User: What surface does this antibody Fv cover on its target, a DUF3489 domain-containing protein from Sphingomonadales?

Target: MTQDTPSKRRPRRMAREPQPEGAVAAPAKEPSHLDQLQDLLSRQGGATIADMVAATGWQQHSVRGAMAGALKKKRGLVITSDKIDGLRRYRASLPS

Starting Fv: VH: EVKLEESGGGLVQPGGSMKLSCAASGFYERIDSVDWVRQSPEKGLEWVAEIDLNSKSGAIHYAESVKGRFTVSRDDSKSSVYLQMNSLRAEDTGIYYCSGDDGEYWGQGTLVTVSA VL: QVVLTQSPGIMSASPGEKVTITCSASSSVSYMYWFQQKPGTSPKLWIYSTSNLASGVPARFRGSGSGTSYSLTISRMEAEDAATYYCQQLSSYPPTFGGGTKLEIK

Predicted structure:
């Protein structure tokens, strides 16, 4: 199988005549959920799991998965945390 | 998916020693902290110790009732956290759980019985 | 240390009844956590940071409160909700648990 994910692909080859994908210039766009998480994690004071759940509407485990996966592995963020007053706060930065 | 599994429990005499293991499978690196929590009919759920795995401080904390007798350690190459228990007392009897990320993950528990 | 007192210690409810379990803290805490435990199993995180349902928890559950007074509410009791519920504070060391509320189905 080729190296793209899911294995097989035909689900939508017939469905639509896409606009040229090469015209997907980076327009001003609404923040994705991952953009929202990165913004929260980058602010002074960071974010709690509850903050990130509230911002995205995701469940707790999805927020943790995004930190361990897409934010760290795809976006290259360094994510650290400390427990303050019994509540863990997460912070992100780009490697220096 | 993260899974935790405790092992190492059993019967031990007062004054004895025992070492418990908490092995993680899955994404160990996403676990920010591990707590040891024990449960008995007399005391219910009782926090025992905590280790911060992914914090700037790397702090380890103990309940006053076990301080000086219990030691928490970690071995990242084995994705494991340990609880060394020395000078065991009858009141240390209970089911010992390892719990990750403030209770988001729990092992199935391992029974420790301290009895003459 | 912060002592958590749960009330009631044991209760029964019929299917469809509203259930409220309370957790009173001896001093102010910032958040409350709730765990469900059924016999022979490990505790499960049920509600985190006072009001957030853990993954997989039915929407009939609600957590609320602040300061020294917190509660877990089930809007409509179901048989599967029979369990022991524990509150926990993490605001100061040592973390402490309540003594539990055993909820039975009538």
């Amino acid at each position: 199988m080729t190296q793209d994910t899911p294995s097989k692909r035909r689900p939508r080859r017939m469905a639509r005549e896409p606009q040229p994908e090469g015209a997907v210039a980076a327009p001003a766009k609404e923040p994705s959920h991952l953009d929202q998480l990165q913004d929260l994690l980058s602010r002074q004071g960071g974010a709690t799991i509850a903050d990130m759940v509230a911002a995205t509407g995701w469940q707790q485990h999805s927020v943790r998965g995004a930190m361990a996966g897409a934010l760290k592995k795809k976006r290259g963020l360094v994510i650290t945390s400390d427990k303050i007053d019994g509540l863990r706060r997460y912070r992100a930065s780009l490697p220096s | 998916e993260v899974k935790l599994e405790e092992s190492g429990g059993g019967l031990v005499q007062p004054g004895g020693s025992m070492k418990l293991s908490c092995a993680a499978s899955g994404f160990y690196e996403r676990i920010d902290s591990v707590d040891w929590v024990r449960q008995s009919p007399e005391k219910g759920l009782e926090w025992v110790a905590e280790i911060d795995l992914n914090s700037k401080s790397g702090a380890i904390h103990y309940a006053e009732s076990v301080k000086g007798r219990f030691t928490v350690s970690r071995d990242d190459s084995k994705s494991s956290v340990y609880l060394q228990m020395n000078s065991l007392r009858a009141e240390d009897t209970g089911i010992y759980y390892c719990s990750g990320d403030d209770g988001e993950y729990w092992g199935q528990g391992t029974l420790v019985t301290v009895s003459a | 240390q912060v002592v958590l007192t749960q009330s009631p210690g044991i209760m029964s409810a019929s299917p469809g009844e509203k259930v409220t379990i309370t957790c009173s803290a001896s001093s102010s805490v910032s958040y409350m956590y709730w765990f469900q435990q059924k016999p022979g199993t490990s505790p499960k995180l049920w509600i985190y940071s006072t009001s957030n349902l853990a993954s997989g928890v039915p929407a009939r559950f609600r957590g609320s409160g602040s300061g020294t007074s917190y509660s877990l509410t089930i809007s409509r009791m179901e048989a599967e909700d029979a369990a022991t519920y524990y509150c926990q504070q993490l605001s100061s060391y040592p973390p402490t648990f309540g003594g539990g509320t055993k909820l039975e189905i009538k």

Model: It covers a helical patch and neighbouring strands with their connecting loop. Acidic residues of the heavy chain (HC) pair with target Arg64, Lys83 and Arg88, while the light chain (LC) rests against target Ile49, Ala50, Gln60, Gly86 and Leu87. Numbering is sequential along each chain. All structures and binding outcomes here are computed, with no experiment behind them.

User: Does HC S55G gain or lose affinity relative to the start?

Model: It gains predicted affinity and becomes the working design. HC Ser55 only grazes target Ser81, Asp82 and Arg88, and glycine still brushes Ser81 and Arg88. LC Leu90 loses its backbone hydrogen bond to target Gly86. Glycine may let the HC loop bend more easily, but the contacts don't explain the gain.

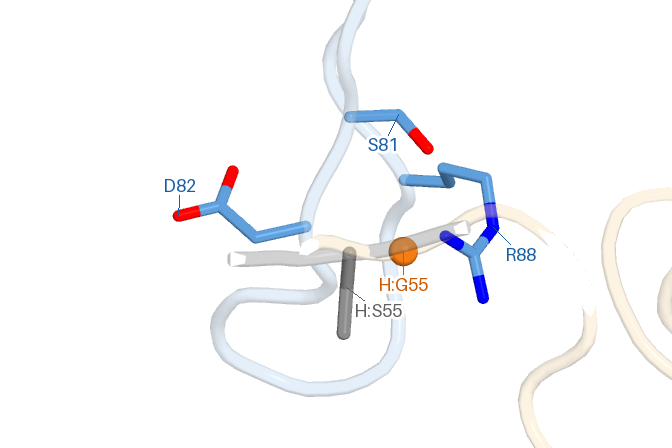
HC S55G near target Ser81, Asp82 and Arg88, with the old side chain gray, the new residue orange and target residues blue. Only one of the repeated predictions is pictured each time, with dashes for its possible hydrogen bonds; the discussion ignores those that don't recur across predictions.

User: Assume HC D32E is introduced. Is binding predicted to drop?

Model: Yes, it is predicted to drop sharply, so HC Asp32 stays. That aspartate forms a salt bridge with target Arg64, lies against Arg88 and Tyr90, and hydrogen-bonds to Tyr90. The mutant cannot be placed reliably on the target. Glutamate keeps the charge but adds a methylene, which suggests that reach matters here.

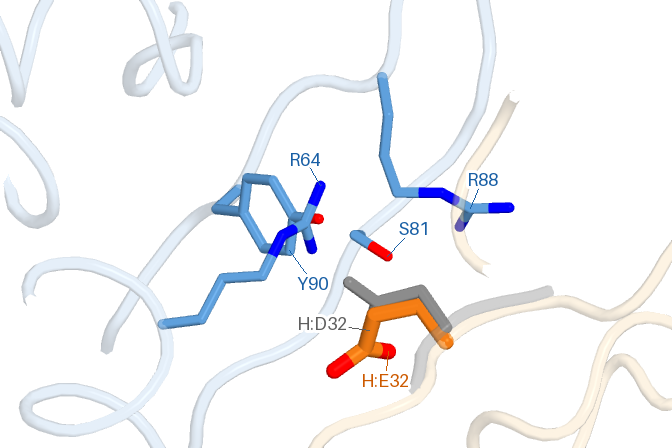
HC D32E laid onto the earlier design's pose, with target Arg64, Ser81, Arg88 and Tyr90.

User: Is it true that LC Y31R, Y48W and N52Y leave binding unaffected?

Model: No, predicted binding rises, and all three join the working design. LC Arg31 keeps tyrosine's contact with target Leu87 and adds a hydrogen bond to the Asp85 backbone. LC Trp48, a framework residue, extends tyrosine's coverage of target Ala50 and Gln60 to Ile49 and Val53. LC Tyr52 settles against target Ala50 and Val53, where asparagine only skims Ala50.

Elsewhere, HC Glu104 shifts its hydrogen bond from target Gln60 to the His61 backbone and stops packing against Arg64, and LC Ser55 loses a hydrogen bond to target Gln59. The larger rings plausibly bury more nonpolar surface, though no substitution is tested alone.

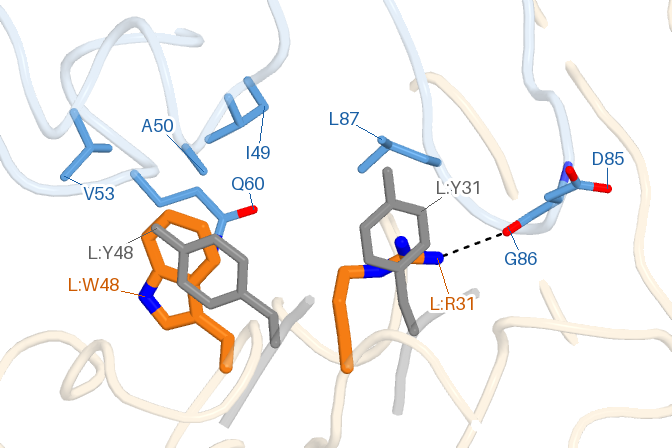
LC Y48W and Y31R with target Ile49, Ala50, Val53, Gln60, Asp85 and Leu87.

User: Does HC D101T with LC S55P and L90M gain or lose affinity?

Model: It loses a great deal of predicted affinity and is set aside. HC Thr101 gives up aspartate's salt bridge to target Arg64 and hardly reaches it. LC Pro55, which has no backbone NH, meets target Gln60 and His61 in place of serine's backbone hydrogen bond to Gln59. LC Met90 loosens leucine's contact with target Gly86. Any of these could contribute.

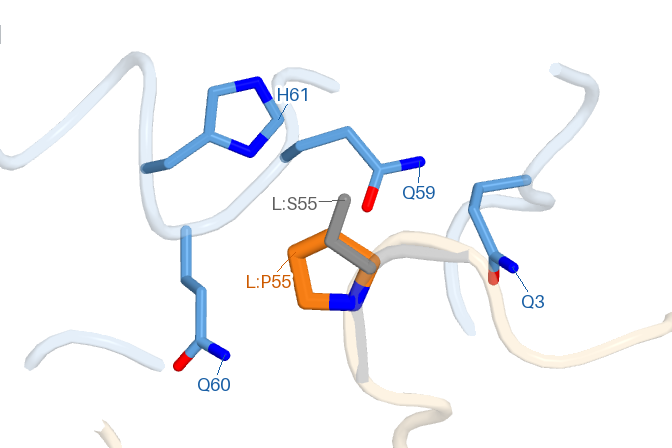
LC S55P, with the old binder laid onto the new pose, beside target Gln59, Gln60 and His61.

User: Suppose HC R30I and D101N come with LC S91G. Should binding fall?

Model: No, it is predicted to rise, and this mutant becomes the working design. HC Ile30 leans on target Arg64, whereas arginine lies over Gly65 and Ala68, and HC Phe27 now meets target Ala68. HC Asn101 loses the salt bridge to target Arg64 but stays against it. LC Gly91, like serine, only brushes target Asp85 and Gly86. Better packing along the helix may be responsible, and in this combination the lost salt bridge is dispensable.

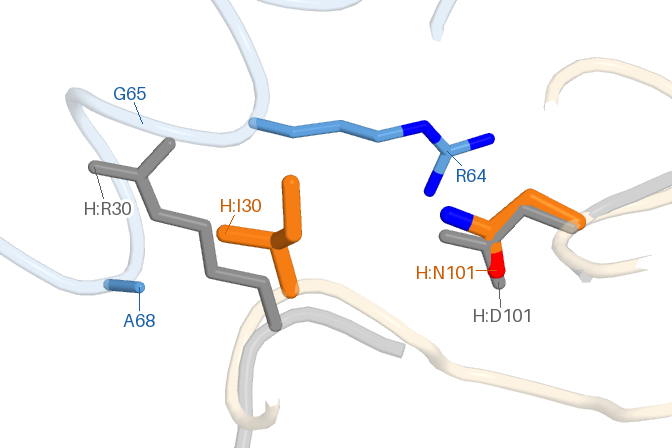
HC R30I and D101N with target Arg64, Gly65 and Ala68.

User: Would HC K56N leave binding unaffected?

Model: Yes, predicted binding is essentially unchanged, so HC Lys56 remains. Both residues touch target Asp82 and make a backbone hydrogen bond to it. Asparagine adds hydrogen bonds to target Asp82 and the Ser81 backbone, but these may merely replace bonds to water.

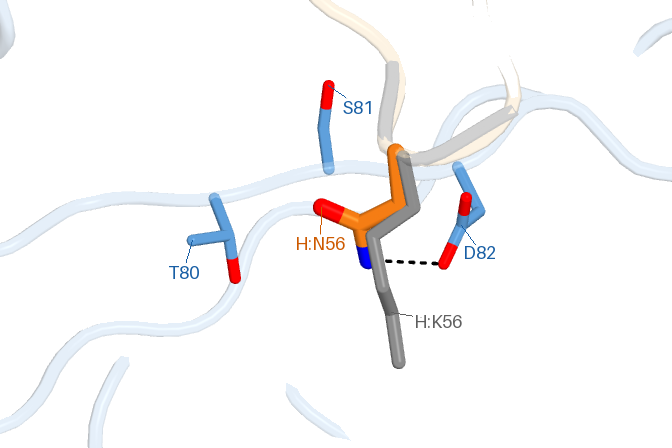
HC K56N with target Thr80, Ser81 and Asp82.

User: Is affinity gained or lost with LC S92P?

Model: Neither, by prediction, and LC Ser92 is kept. Neither serine nor proline makes lasting contact with the target, and the loop seems to tolerate the stiffer residue.

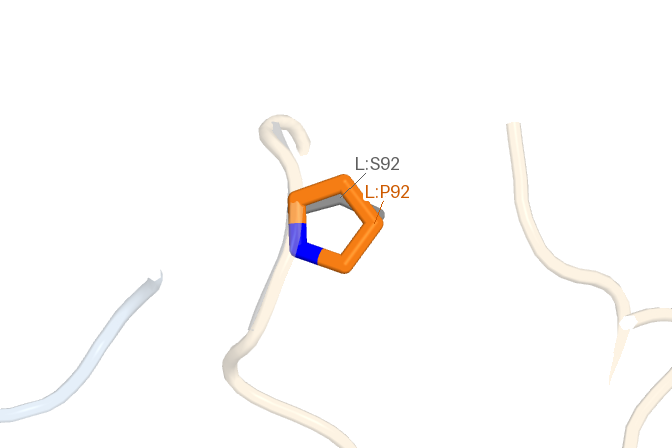
LC S92P, with no target residue close enough to draw.

User: If LC R31Y, W48N and A54Y are introduced, is binding expected to drop?

Model: Yes, a steep drop is predicted, and the working design stands. LC Tyr31 still touches target Leu87 but lacks arginine's hydrogen bond to Asp85. LC Asn48 hydrogen-bonds to target Gln60 but abandons tryptophan's packing with Ile49, Ala50 and Val53, and LC Tyr52 slips off Val53 too. LC Tyr54 reaches target Gln60, where alanine only grazes Gln59. Uncovering the nonpolar patch is a likely cost, and a new salt bridge from HC Asp102 to target Arg88 does not rescue the mutant.

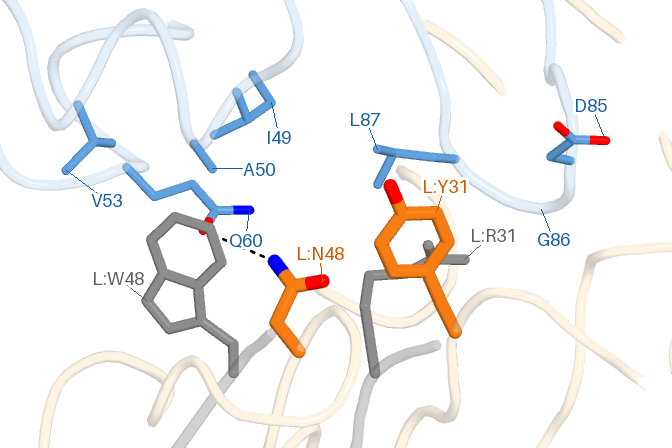
LC W48N and R31Y with target Ile49, Ala50, Val53, Gln60, Asp85 and Leu87.

User: Is it true that HC N54E with LC R31S and L90T makes no difference?

Model: No, modelled binding is far weaker, and none is kept. HC Glu54, like asparagine, stays at the fringe near target Ser81 and Arg88. LC Ser31 loses arginine's hold on target Asp85 and Leu87, and LC Thr90 has only fleeting contact where leucine sits against target Gly86. The shorter LC side chains probably leave that target loop poorly supported.

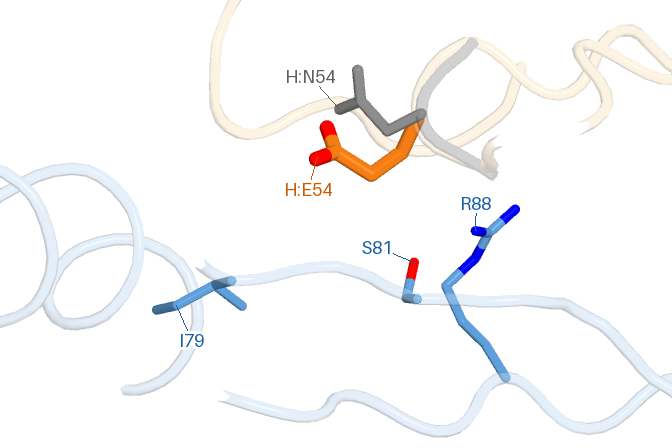
HC N54E with target Ile79, Ser81 and Arg88.

User: Does HC Y28F lose or gain affinity?

Model: Neither gain nor loss is predicted, so HC Tyr28 stays. Neither ring engages the target consistently, which may be why the hydroxyl matters little.

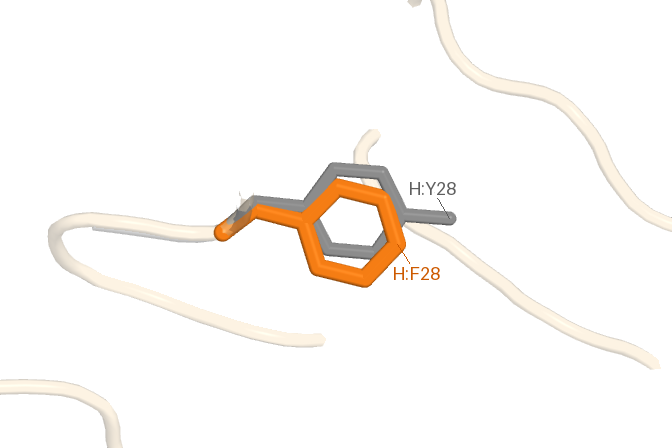
HC Y28F, with no target residue near enough to show.

User: Assume HC D32Y, N54I and D102Q go in together. Does binding drop?

Model: Yes, predicted binding drops severely, and the mutant is discarded. No dependable complex emerges, so its contacts are unknown. It removes the charges that HC Asp32 and Asp102 offer to target Arg64 and Lys83, while HC Asn54 has little contact to lose. Lost charge pairing and tyrosine's bulk are plausible causes that cannot be separated here.

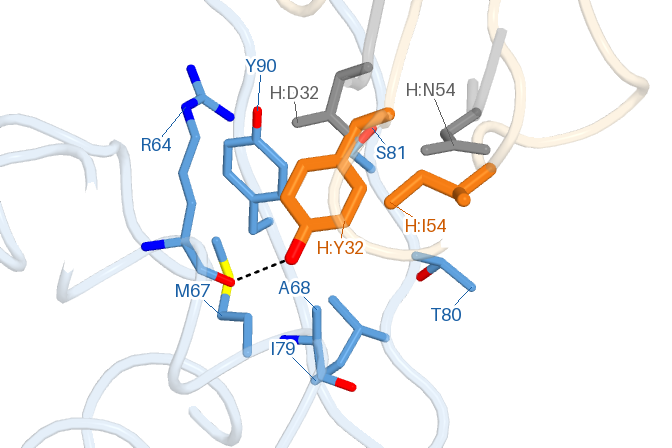
HC D32Y and N54I with target Arg64, Met67, Ala68, Ile79, Ser81 and Tyr90.

User: Would binding be unaffected by HC D102L with LC L90D and G91N?

Model: No, it is predicted to drop, so the working design is unchanged. HC Leu102 trades aspartate's salt bridge with target Lys83 for a faint touch on Gly86. LC Asp90 loses leucine's packing against target Gly86, LC Asn91 is as peripheral as glycine, and LC Tyr52 leaves target Ala50. Both the missing charge pair and the looser packing may count.

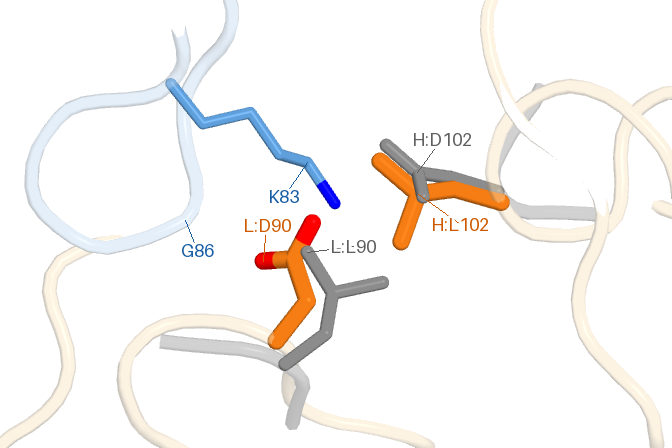
LC L90D and HC D102L with target Lys83 and Gly86.

User: Does HC S57D bring a gain or a loss in affinity?

Model: Predicted affinity stays level, and HC Ser57 is retained. Neither residue holds a contact with the target, so the added charge apparently finds no partner.

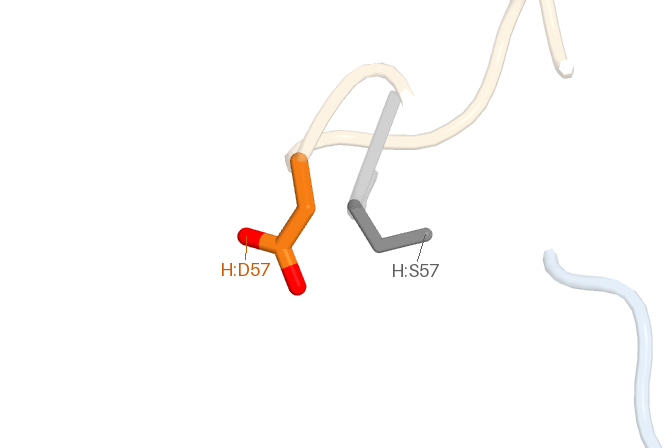
HC S57D, with no target residue within drawing range.

User: Suppose HC I30V and E104K are combined with LC L90D. Is a drop predicted?

Model: Yes, a large one, and none is carried forward. In the working design, HC Ile30 rests on target Arg64, HC Glu104 touches target Gln60 and forms a salt bridge with Arg64, and LC Leu90 covers target Gly86. The mutant's placement is too uncertain to describe. Lysine could repel target Arg64, though the other substitutions may also cost packing.

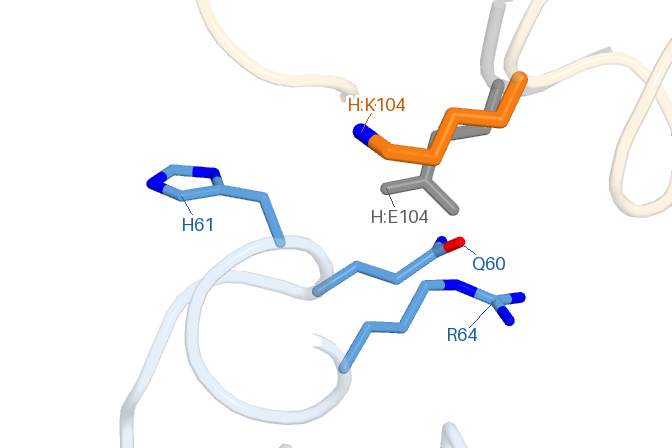
HC E104K with target Gln60, His61 and Arg64.

User: Is it true that HC D32S and K56R with LC G91Q leave binding as it is?

Model: No, computed binding falls steeply, and the working design holds. HC Ser32 keeps aspartate's contact with target Arg88 and hydrogen bond to Tyr90, but loses the Arg64 salt bridge. HC Arg56 gives up lysine's grip on target Asp82, LC Gln91 remains marginal like glycine, and LC Ser55 lets go of target Gln59. The result fits a need for aspartate at HC position 32 without isolating it.

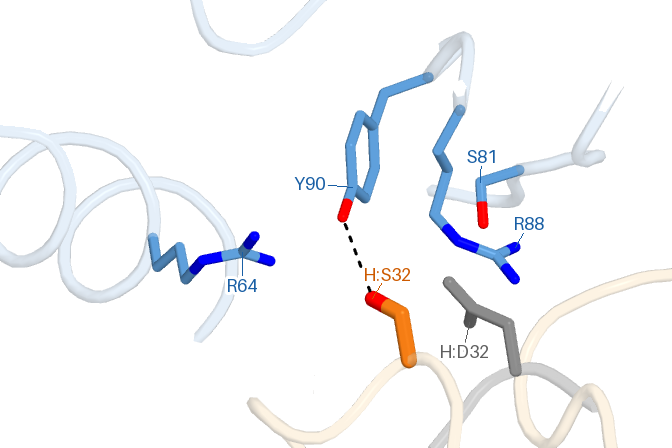
HC D32S with target Arg64, Ser81, Arg88 and Tyr90.

User: Which design is best overall, and what does this target want?

Model: The best carries HC R30I, S55G and D101N with LC Y31R, Y48W, N52Y and S91G. It is predicted to bind far better than the start, with a confidently modelled interface.

Final Fv: VH: EVKLEESGGGLVQPGGSMKLSCAASGFYEIIDSVDWVRQSPEKGLEWVAEIDLNGKSGAIHYAESVKGRFTVSRDDSKSSVYLQMNSLRAEDTGIYYCSGNDGEYWGQGTLVTVSA VL: QVVLTQSPGIMSASPGEKVTITCSASSSVSRMYWFQQKPGTSPKLWIWSTSYLASGVPARFRGSGSGTSYSLTISRMEAEDAATYYCQQLGSYPPTFGGGTKLEIK

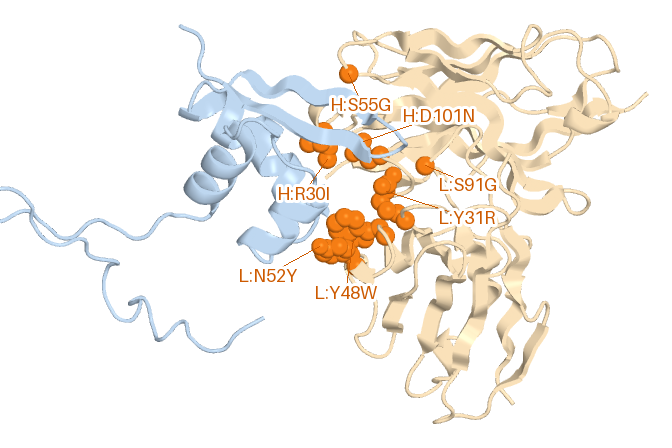
The final complex, with the target pale blue, the binder pale orange and side chains that differ from the start as orange spheres.

The predictions favor acidic side chains placed precisely against the target's basic ones: HC Asp32 and Glu104 at target Arg64, HC Glu50 and Asp102 at target Lys83, and HC Asp52 at target Arg88. The evidence is clearest for HC Asp32, where even glutamate fares badly, while HC Glu50 and Asp52 are untested. Neutral HC Ile30 and Asn101 suit the space around target Arg64, and glycine is preferred to serine at HC position 55.

They also favor large aromatics at LC positions 48 and 52 over target Ile49, Ala50 and Val53, with LC Arg31 and Leu90 holding the target loop from Asp85 to Leu87, though these preferences come from combined substitutions. They argue against resizing HC Asp32, neutralizing HC Asp102, reversing the charge of HC Glu104 or shrinking those LC side chains, and show no benefit from the single substitutions that never reach the target.